Mutating an antibody Fv against the acetolactate synthase small subunit

Our target is the acetolactate synthase small subunit from Permianibacter.

Target sequence: MESVMFLTVRNNEGALERLLRVTRHRGFAVQSLQVQNSRSQDIYDVTLRLTGERATENLSRQLGKLVDVMSVNAVAEPMLLRSAV

Starting Fv, numbered sequentially along each chain: VH: EVQLVESGGDLVKPGGSLKLSCAASGFTFSNSFMSWVRQTPDKRLEWVATILTKGDVTYYPDTVKGRFTISRDNAKNTLYLQMSSLKSEDTAMYYCTRQPYKGGIWRNYFDYWGQGTSVTVSS VL: NIMMTQSPSSLAVSAGEKVTMNCKSSQSNELAEYLKYFLAWYQQKPGQSPKLLIYWGSTRASGVPDRFTGSGSGTDFTLTISSVQTEDLAVYYCHQNFFQHQITFGGGTKLEIK

The predicted pose of the binder on its target:
């Protein structure tokens, strides 16, 4: 099952490492990671493509609790099934 | 019932300042991202500011960065936009709008809009 | 930055006709199958503020009649009104929002009823 997340991440020391550590600890495999500095220079725009067998909503909530993570937008196959209802 | 009521729009001269307010009710204000979106006389919609739930993180497009300041008072359920160094191109209807919180994630759409408050910048 | 291009800029139809209007995103095709879930449509009737019409590409907001259908794939999105009513006279805007600092609306499509 594949999902994509768009995250805005504060450029604190170790922020990207913590993001990836939580992602993998929750049982998700990282298929791609794209990181760009935003125009503010203190913020990363992160696009994260994932595969895993667990609910993406739980990961997005956990990532959103990180002090470094300012916002999370996510989409996954279960979201498609809910939208069809 | 969700309500967003803007106020503070006025006629001002170029270089002037103005503070807009948006009174919110009918939802948990502190759990929402809030934004100002303006509509110019040609009917185009332009995003001008967003503030996250705690008020410590704000975003602006380059067109208003350094001139506009968004803020919120979660105890009073009120959103603000302080505008300074106003230009004629800032003439618009200013709307207060929210992004909802559902299912533990922030939503990527604006589900409620106020009625707007009119700002005219003219010499 | 994401550009949203709407077409046509205006159109006029008779009540009861089917109407289709388009919105195109400048986002890359790499994520094409996911892009629609970040798309919303808004309706603005004369003298009123914008009102959420469709979110997540195809989900109708509360109270929106089922004659309104959002669809699309890749970077091309469509709003369809299956049988236009006189109260549907409005400007329709599309919007995508991936990051909180990249909020862009399309230029709008004005729908008039003959």
């Amino acid at each position: 099952m594949e999902s994509v997340m768009f995250l805005t991440v504060r450029n604190n020391e170790g922020a990207l490492e913590r993001l990836l550590r939580v992602t993998r600890h929750r049982g998700f495999a990282v298929q791609s990671l794209q990181v760009q500095n935003s125009r503010s220079q203190d913020i990363y725009d992160v696009t994260l493509r994932l595969t895993g067998e667990r609910a993406t909503e739980n990961l997005s909530r956990q990532l959103g609790k990180l002090v470094d993570v300012m916002s999370v937008n996510a989409v996954a196959e279960p979201m498609l099934l809910r939208s069809a209802v | 019932e969700v309500q967003l009521v803007e106020s503070g729009g006025d006629l001002v001269k170029p270089g002037g300042s103005l503070k807009l307010s948006c009174a919110a009710s009918g939802f948990t204000f502190s759990n929402s991202f809030m934004s100002w979106v303006r509509q110019t006389p040609d009917k185009r919609l332009e995003w001008v500011a967003t503030i996250l739930t705690k008020g410590d993180v704000t975003y602006y497009p380059d067109t208003v960065k350094g001139r506009f300041t968004i803020s919120r008072d979660n105890a009073k359920n009120t959103l603000y936009l302080q505008m300074s160094s106003l230009k004629s191109e800032d003439t618009a209807m200013y709307y207060c709008t929210r992004q909802p919180y559902k299912g533990g994630i922030w939503r990527n759409y604006f589900d409620y809009w106020g009625q707007g408050t009119s700002v005219t910048v003219s010499s | 930055n994401i550009m949203m291009t709407q077409s046509p800029s205006s159109l006029a139809v008779s009540a009861g006709e089917k109407v289709t209007m388009n919105c195109k995103s400048s986002q890359s095709n790499e994520l094409a199958e996911y892009l629609k879930y970040f798309l919303a449509w808004y309706q603005q009737k004369p003298g009123q503020s914008p009102k959420l019409l469709i979110y997540w590409g195809s989900t109708r907001a509360s109270g929106v009649p089922d004659r309104f259908t959002g669809s699309g794939s890749g970077t091309d999105f469509t709003l369809t009104i299956s049988s236009v009513q006189t109260e549907d006279l409005a400007v329709y805007y599309c919007h995508q929002n991936f990051f909180q600092h990249q909020i862009t609306f399309g230029g709008g499509t004005k729908l008039e009823i003959k």

Every structure and outcome here is computed, and none comes from a binding measurement.

We begin with VH Phe33→Leu + VH Tyr59→Phe, and the binder is predicted to bind about as before. VH Phe33 rests against target Ser71, a contact the smaller leucine gives up. Meanwhile VH position 59, minus its hydroxyl, goes from grazing the target to packing against its Thr8, Met70 and Ser71, and the pose shifts. Loss and gain may cancel. The starting design remains the running best.

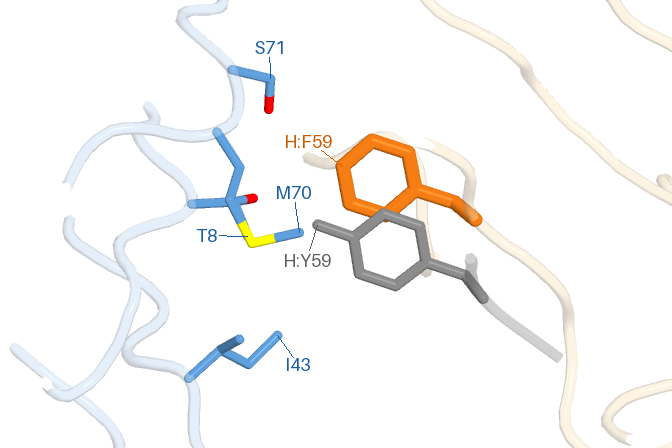
VH Tyr59→Phe near target Thr8, Ile43, Met70 and Ser71, with the old side chain gray, the new one orange and the target blue. The close-ups each come from a single predicted structure, whose polar contacts are dashed; a bond that most other predictions lack is treated as absent in the text.

Next is VH Val57→Pro + VH Ile105→Ser, which the model expects to bind far more readily. Proline keeps valine's contact with target Met70. Isoleucine leans on target Ser60, whereas serine settles against target Asn73 and hydrogen-bonds to the backbone of Ala74. Next door, the backbone of VH Gly104 gains a hydrogen bond to target Ser60. A small polar residue may let this CDR-H3 loop sit closer, though we cannot separate its effect from proline's. This is our new running best.

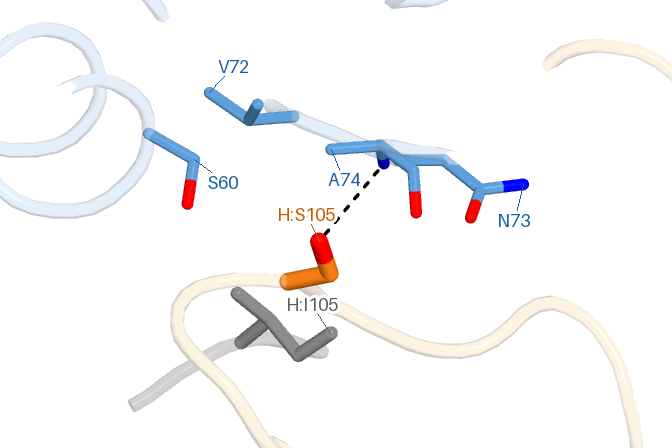
VH Ile105→Ser beside target Ser60, Val72, Asn73 and Ala74.

Versus the running best, VH Asp56→Asn + VH Asn108→Glu is predicted to bind far worse. VH Asp56 forms a salt bridge with target Arg10, and the neutral asparagine keeps no steady contact. VH position 108 only brushes target Asn73, before and after. The pose moves, and the bond from VH Gly104 to target Ser60 disappears. The missing charge is a plausible cause, and we keep neither mutation.

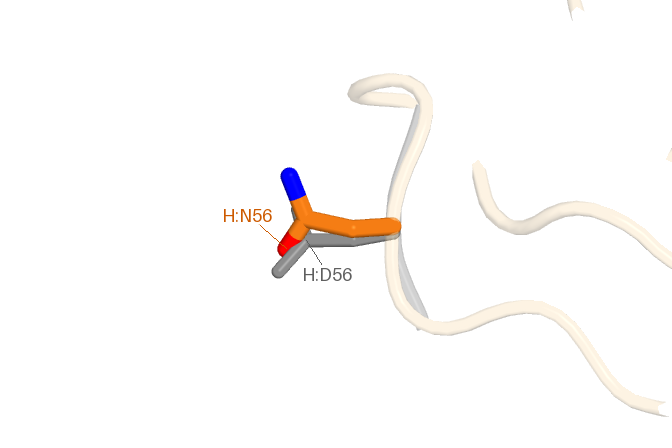
VH Asp56→Asn, with the old binder laid onto the new pose and no target residue close enough to draw.

VH Asn108→Gly + VL Phe38→Tyr gives a much weaker binder in the prediction. VL Phe38 packs on target Phe6. Tyrosine keeps that contact and adds hydrogen bonds to target Asn73 and the backbone of Ala74 and Val75. But glycine loses the light touch on target Asn73, the pose shifts, and VH Gly104 again lets go of target Ser60. New hydrogen bonds, it seems, need not pay for a disturbed fit. We set this mutant aside.

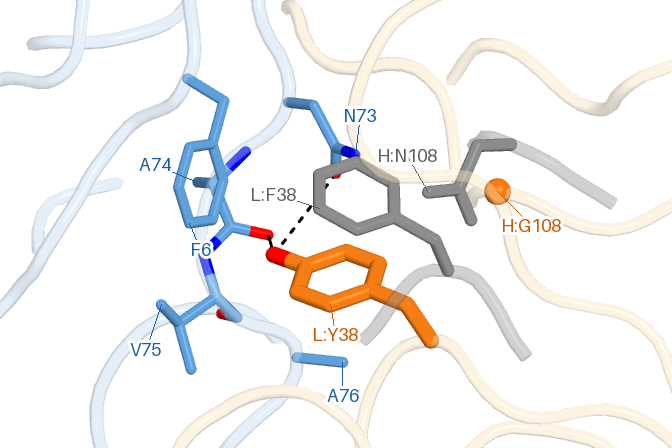
VL Phe38→Tyr + VH Asn108→Gly, shown with target Phe6 and Asn73 through Ala76.

Bearing VL Phe99→Ile + VL Gln100→Leu, the binder is expected to bind far less strongly. VL Phe99 lies across target Phe6, Leu7, Asp45 and Val46, while isoleucine hardly reaches Asp45. VL Gln100 hydrogen-bonds to target Ser71, which a leucine side chain cannot do. So CDR-L3 loses both packing and a polar contact, and the VH Gly104 bond goes too. The running best stands.

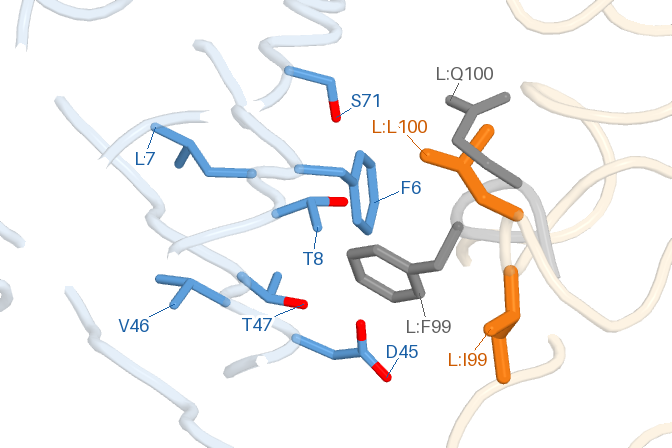
VL Phe99→Ile + VL Gln100→Leu facing target Phe6, Leu7, Thr8, Asp45, Val46 and Ser71.

With VH Gln99→Glu + VH Ser105→Tyr, the predicted hold on the target loosens sharply. VH position 99 has no steady target contact either way. Tyrosine packs against target Ser60, Asn73 and Ala74, but serine's bond to the Ala74 backbone is gone, as is the VH Gly104 bond. The ring may be too bulky here, although the new charge could also matter. We leave both behind.

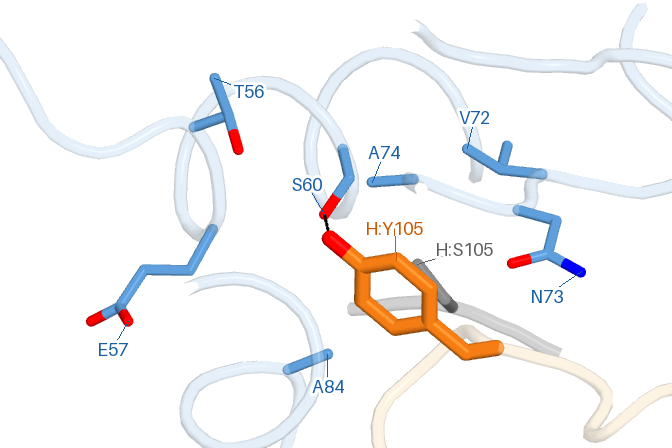
VH Ser105→Tyr among target residues including Ser60, Val72, Asn73 and Ala74.

Now take VH Phe33→His + VL Phe99→Leu, where the binder is modelled as binding more readily. Histidine keeps a ring at VH position 33 and turns simple packing on target Ser71 into a hydrogen bond. In CDR-H2, VH Leu52, Lys54 and Pro57 gain contacts with target Thr8, Met70 and Ile43, respectively. VL Leu99 retains only target Phe6 from the phenylalanine's broad footprint, so histidine is the likelier contributor, though it is not tested alone. This mutant becomes the running best.

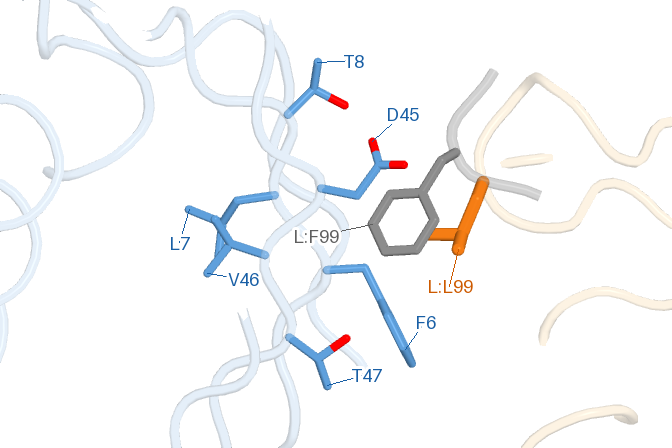
VL Phe99→Leu against target Phe6, Leu7, Thr8, Asp45, Val46 and Thr47.

The mutant VH Phe29→Leu + VL Tyr37→Leu is predicted to associate less readily than the running best. VH position 29 stays clear of the target. VL Leu37 keeps tyrosine's contact with target Val75 and trades Pro78 for Met79. Elsewhere VH Lys54 gains hydrogen bonds to the target backbone, but the salt bridge from VH Asp56 to target Arg10 breaks, which may be the greater cost. We do not carry this forward.

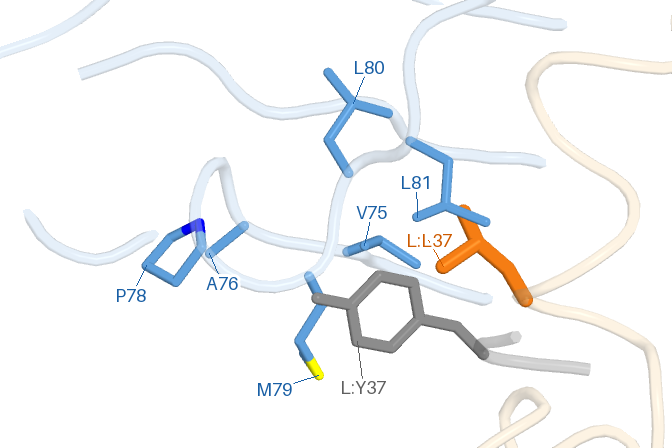
VL Tyr37→Leu near target Val75, Ala76, Pro78 and Met79.

Against the running best, VH Asp56→Asn + VH Tyr101→Leu binds far worse by prediction. This time asparagine does reach target Arg10, with a hydrogen bond replacing the salt bridge. Leucine loses tyrosine's faint contact with target Arg61, and VH Gly104 parts from target Ser60. Both mutants with VH Asn56 fare badly, suggesting that the charge matters, though each carries another mutation. The aspartate and tyrosine stay.

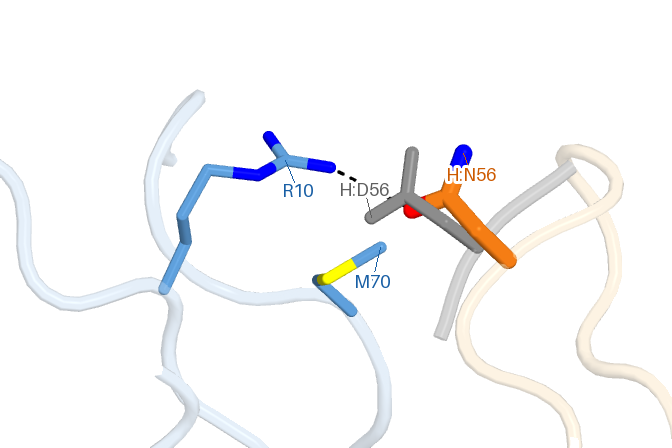
VH Asp56→Asn with target Arg10 and Met70.

As a variant of the running best, VH Pro57→Met + VH Gly104→Thr is expected to be a far weaker binder. Beforehand, proline packs on target Ile43 and Met70, and glycine's backbone bonds to target Ser60. The mutant cannot be placed on the target with confidence, so we have no new contacts to read. Proline and glycine both have unusual backbone preferences, and replacing either might reshape its loop. We keep the running best.

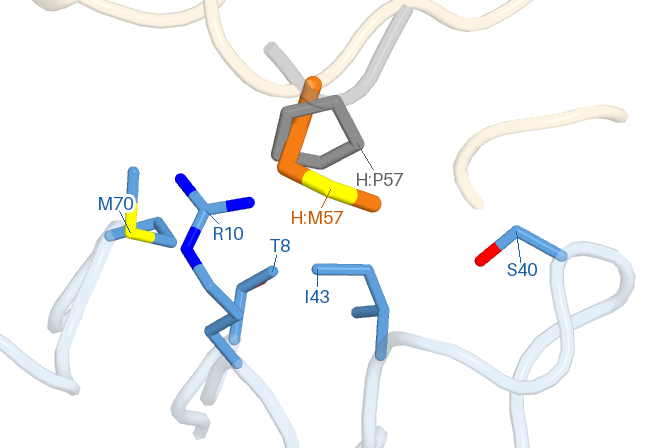
VH Pro57→Met laid onto the earlier design's pose, near target Thr8, Arg10, Ser40, Ile43 and Met70.

Carrying VH Ser105→Asp + VL Tyr34→Gly, the binder is predicted to bind much less strongly. Aspartate only skims target Val72 and Ala74, losing serine's backbone hydrogen bond, and the VH Gly104 bond fails as well. Glycine removes a tyrosine that packs on target Val4 and Arg49 and hydrogen-bonds to that arginine. Either loss could explain the result, and neither mutation is retained.

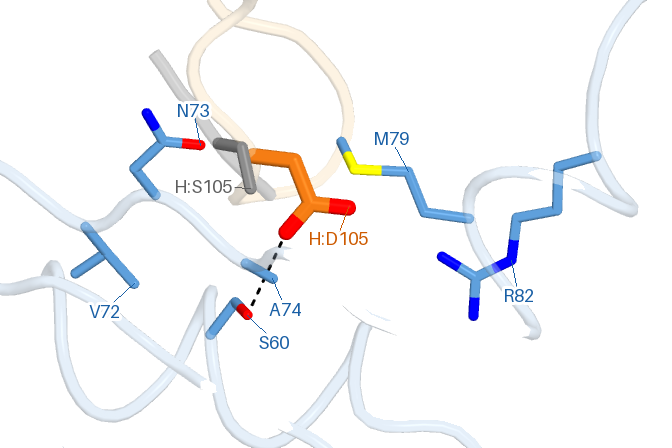
VH Ser105→Asp beside target residues including Ser60, Val72, Asn73 and Ala74.

With VH Ser105→Thr + VL Tyr37→Lys in place, the modelled grip stays about the same. Threonine preserves the small hydroxyl side chain and hydrogen-bonds to the backbone of target Val72 as well as Ala74. Lysine gives up target Pro78 but still packs on Val75, presumably through its long hydrocarbon stem. Both look tolerated, and the running best is unchanged.

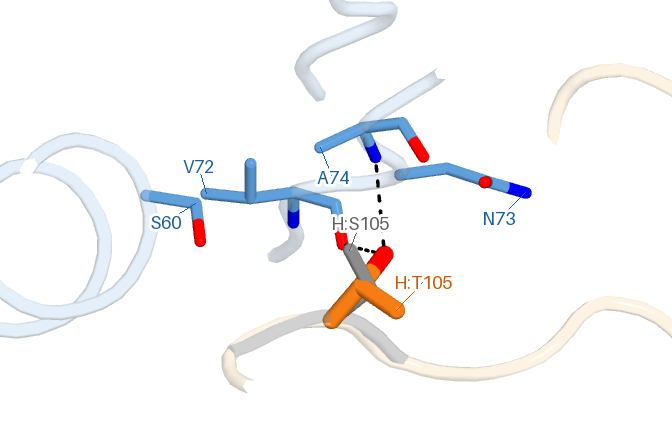
VH Ser105→Thr alongside target Ser60, Val72, Asn73 and Ala74.

Turning to VL Glu30→Tyr + VL Leu99→Phe, we find the binder predicted to bind more readily. Tyrosine packs on target Gln34, which glutamate only grazes. The restored phenylalanine reaches beyond target Phe6 to Asp45 and Val46 again, and its neighbor VL Gln100 gains a hydrogen bond to target Thr8, while VH Lys54 leaves target Met70. Broad aromatic rings plausibly suit this face of the target's strands. We take both forward as the running best.

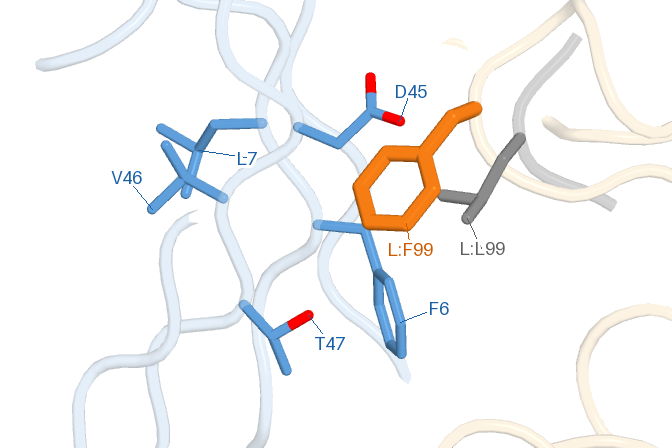
VL Leu99→Phe over target Phe6, Leu7, Asp45, Val46 and Thr47.

The mutant VH Gly55→Glu + VL Tyr37→Leu associates less readily than the running best in the model. VH position 55 makes no steady contact with either residue. VL Leu37 holds target Val75 but loses tyrosine's packing on Ala76. Leucine here has now twice accompanied a decline, yet the mutant with lysine holds level, so the missing ring is an incomplete explanation. The contacts do not settle it, and we keep neither mutation.

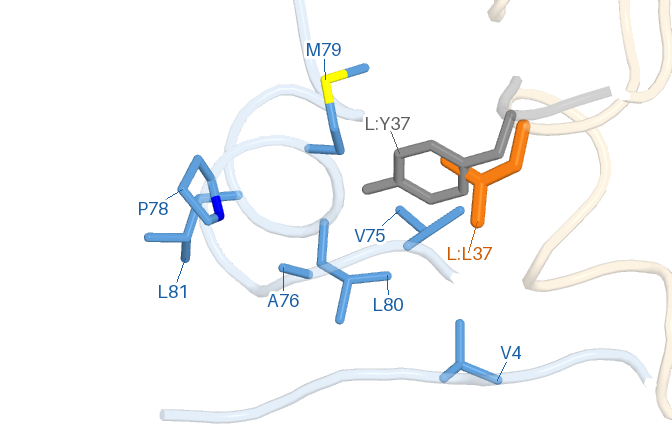
VL Tyr37→Leu with target residues including Val4, Val75, Ala76 and Pro78.

Versus the running best, VH Ser105→Gly + VH Asn108→Leu is computed to bind worse. Glycine has no hydroxyl, and the position loses its bond to target Ala74 and its packing on Asn73. Leucine now packs on target Asn73, and VH Arg107 picks up the Ala74 backbone. These gains apparently fall short, especially as VL Tyr34 leaves target Phe6 and VL Gln100 loses target Thr8. We discard this mutant.

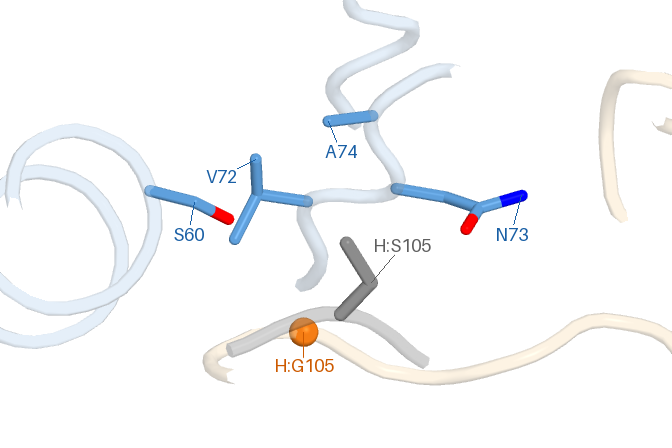
VH Ser105→Gly next to target Ser60, Val72, Asn73 and Ala74.

The overall best, then, carries VH Phe33→His + VH Val57→Pro + VH Ile105→Ser + VL Glu30→Tyr, with VL position 99 back at phenylalanine. It is predicted to bind far better than the starting design, and its interface is modelled with confidence.

Final Fv: VH: EVQLVESGGDLVKPGGSLKLSCAASGFTFSNSHMSWVRQTPDKRLEWVATILTKGDPTYYPDTVKGRFTISRDNAKNTLYLQMSSLKSEDTAMYYCTRQPYKGGSWRNYFDYWGQGTSVTVSS VL: NIMMTQSPSSLAVSAGEKVTMNCKSSQSNYLAEYLKYFLAWYQQKPGQSPKLLIYWGSTRASGVPDRFTGSGSGTDFTLTISSVQTEDLAVYYCHQNFFQHQITFGGGTKLEIK

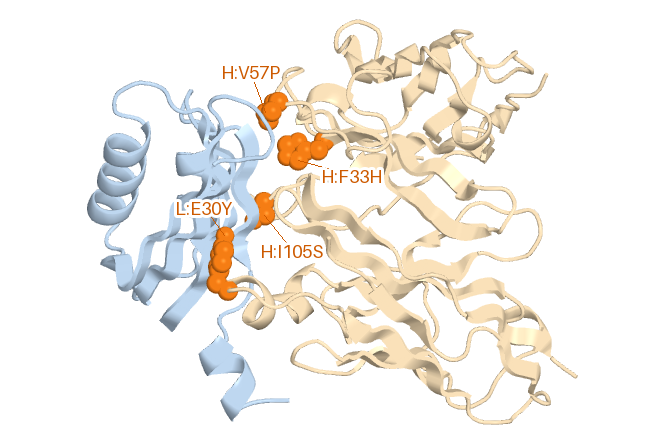
The whole final complex, with the target pale blue, the binder pale orange and the side chains that differ from the start as orange spheres.

So what does this target want? Bearing in mind that our mutations all come in pairs, the predictions favor a CDR-H3 that lies close along target Ser71 to Ala74. That means glycine at VH 104, a small hydroxyl residue, serine or threonine, at VH 105, and VH Trp106 pairing its backbone with target Val72. The bond from VH Gly104 to target Ser60 is lost in every sharply worse mutant whose pose we can read.

Around that loop, the predictions favor histidine at VH 33 to bond with target Ser71, a negative charge at VH 56 for target Arg10, and compact nonpolar packing from VH Leu52 and Pro57 on target Met70. From VL they favor aromatic rings, with Tyr34, Phe38 and Phe99 around target Phe6 and Tyr30 on target Gln34, along with a polar Gln100 for target Thr8. Target Arg39 and Arg49 also find acidic partners in VH Asp62 and VL Glu33, though these go untested.

The predictions argue against a bulky, acidic or absent side chain at VH 105, against neutralizing VH Asp56 or stripping VL Tyr34, and, more tentatively, against replacing VH Asn108 or putting leucine at VL 37. Above all, they favor new contacts that leave the existing fit intact.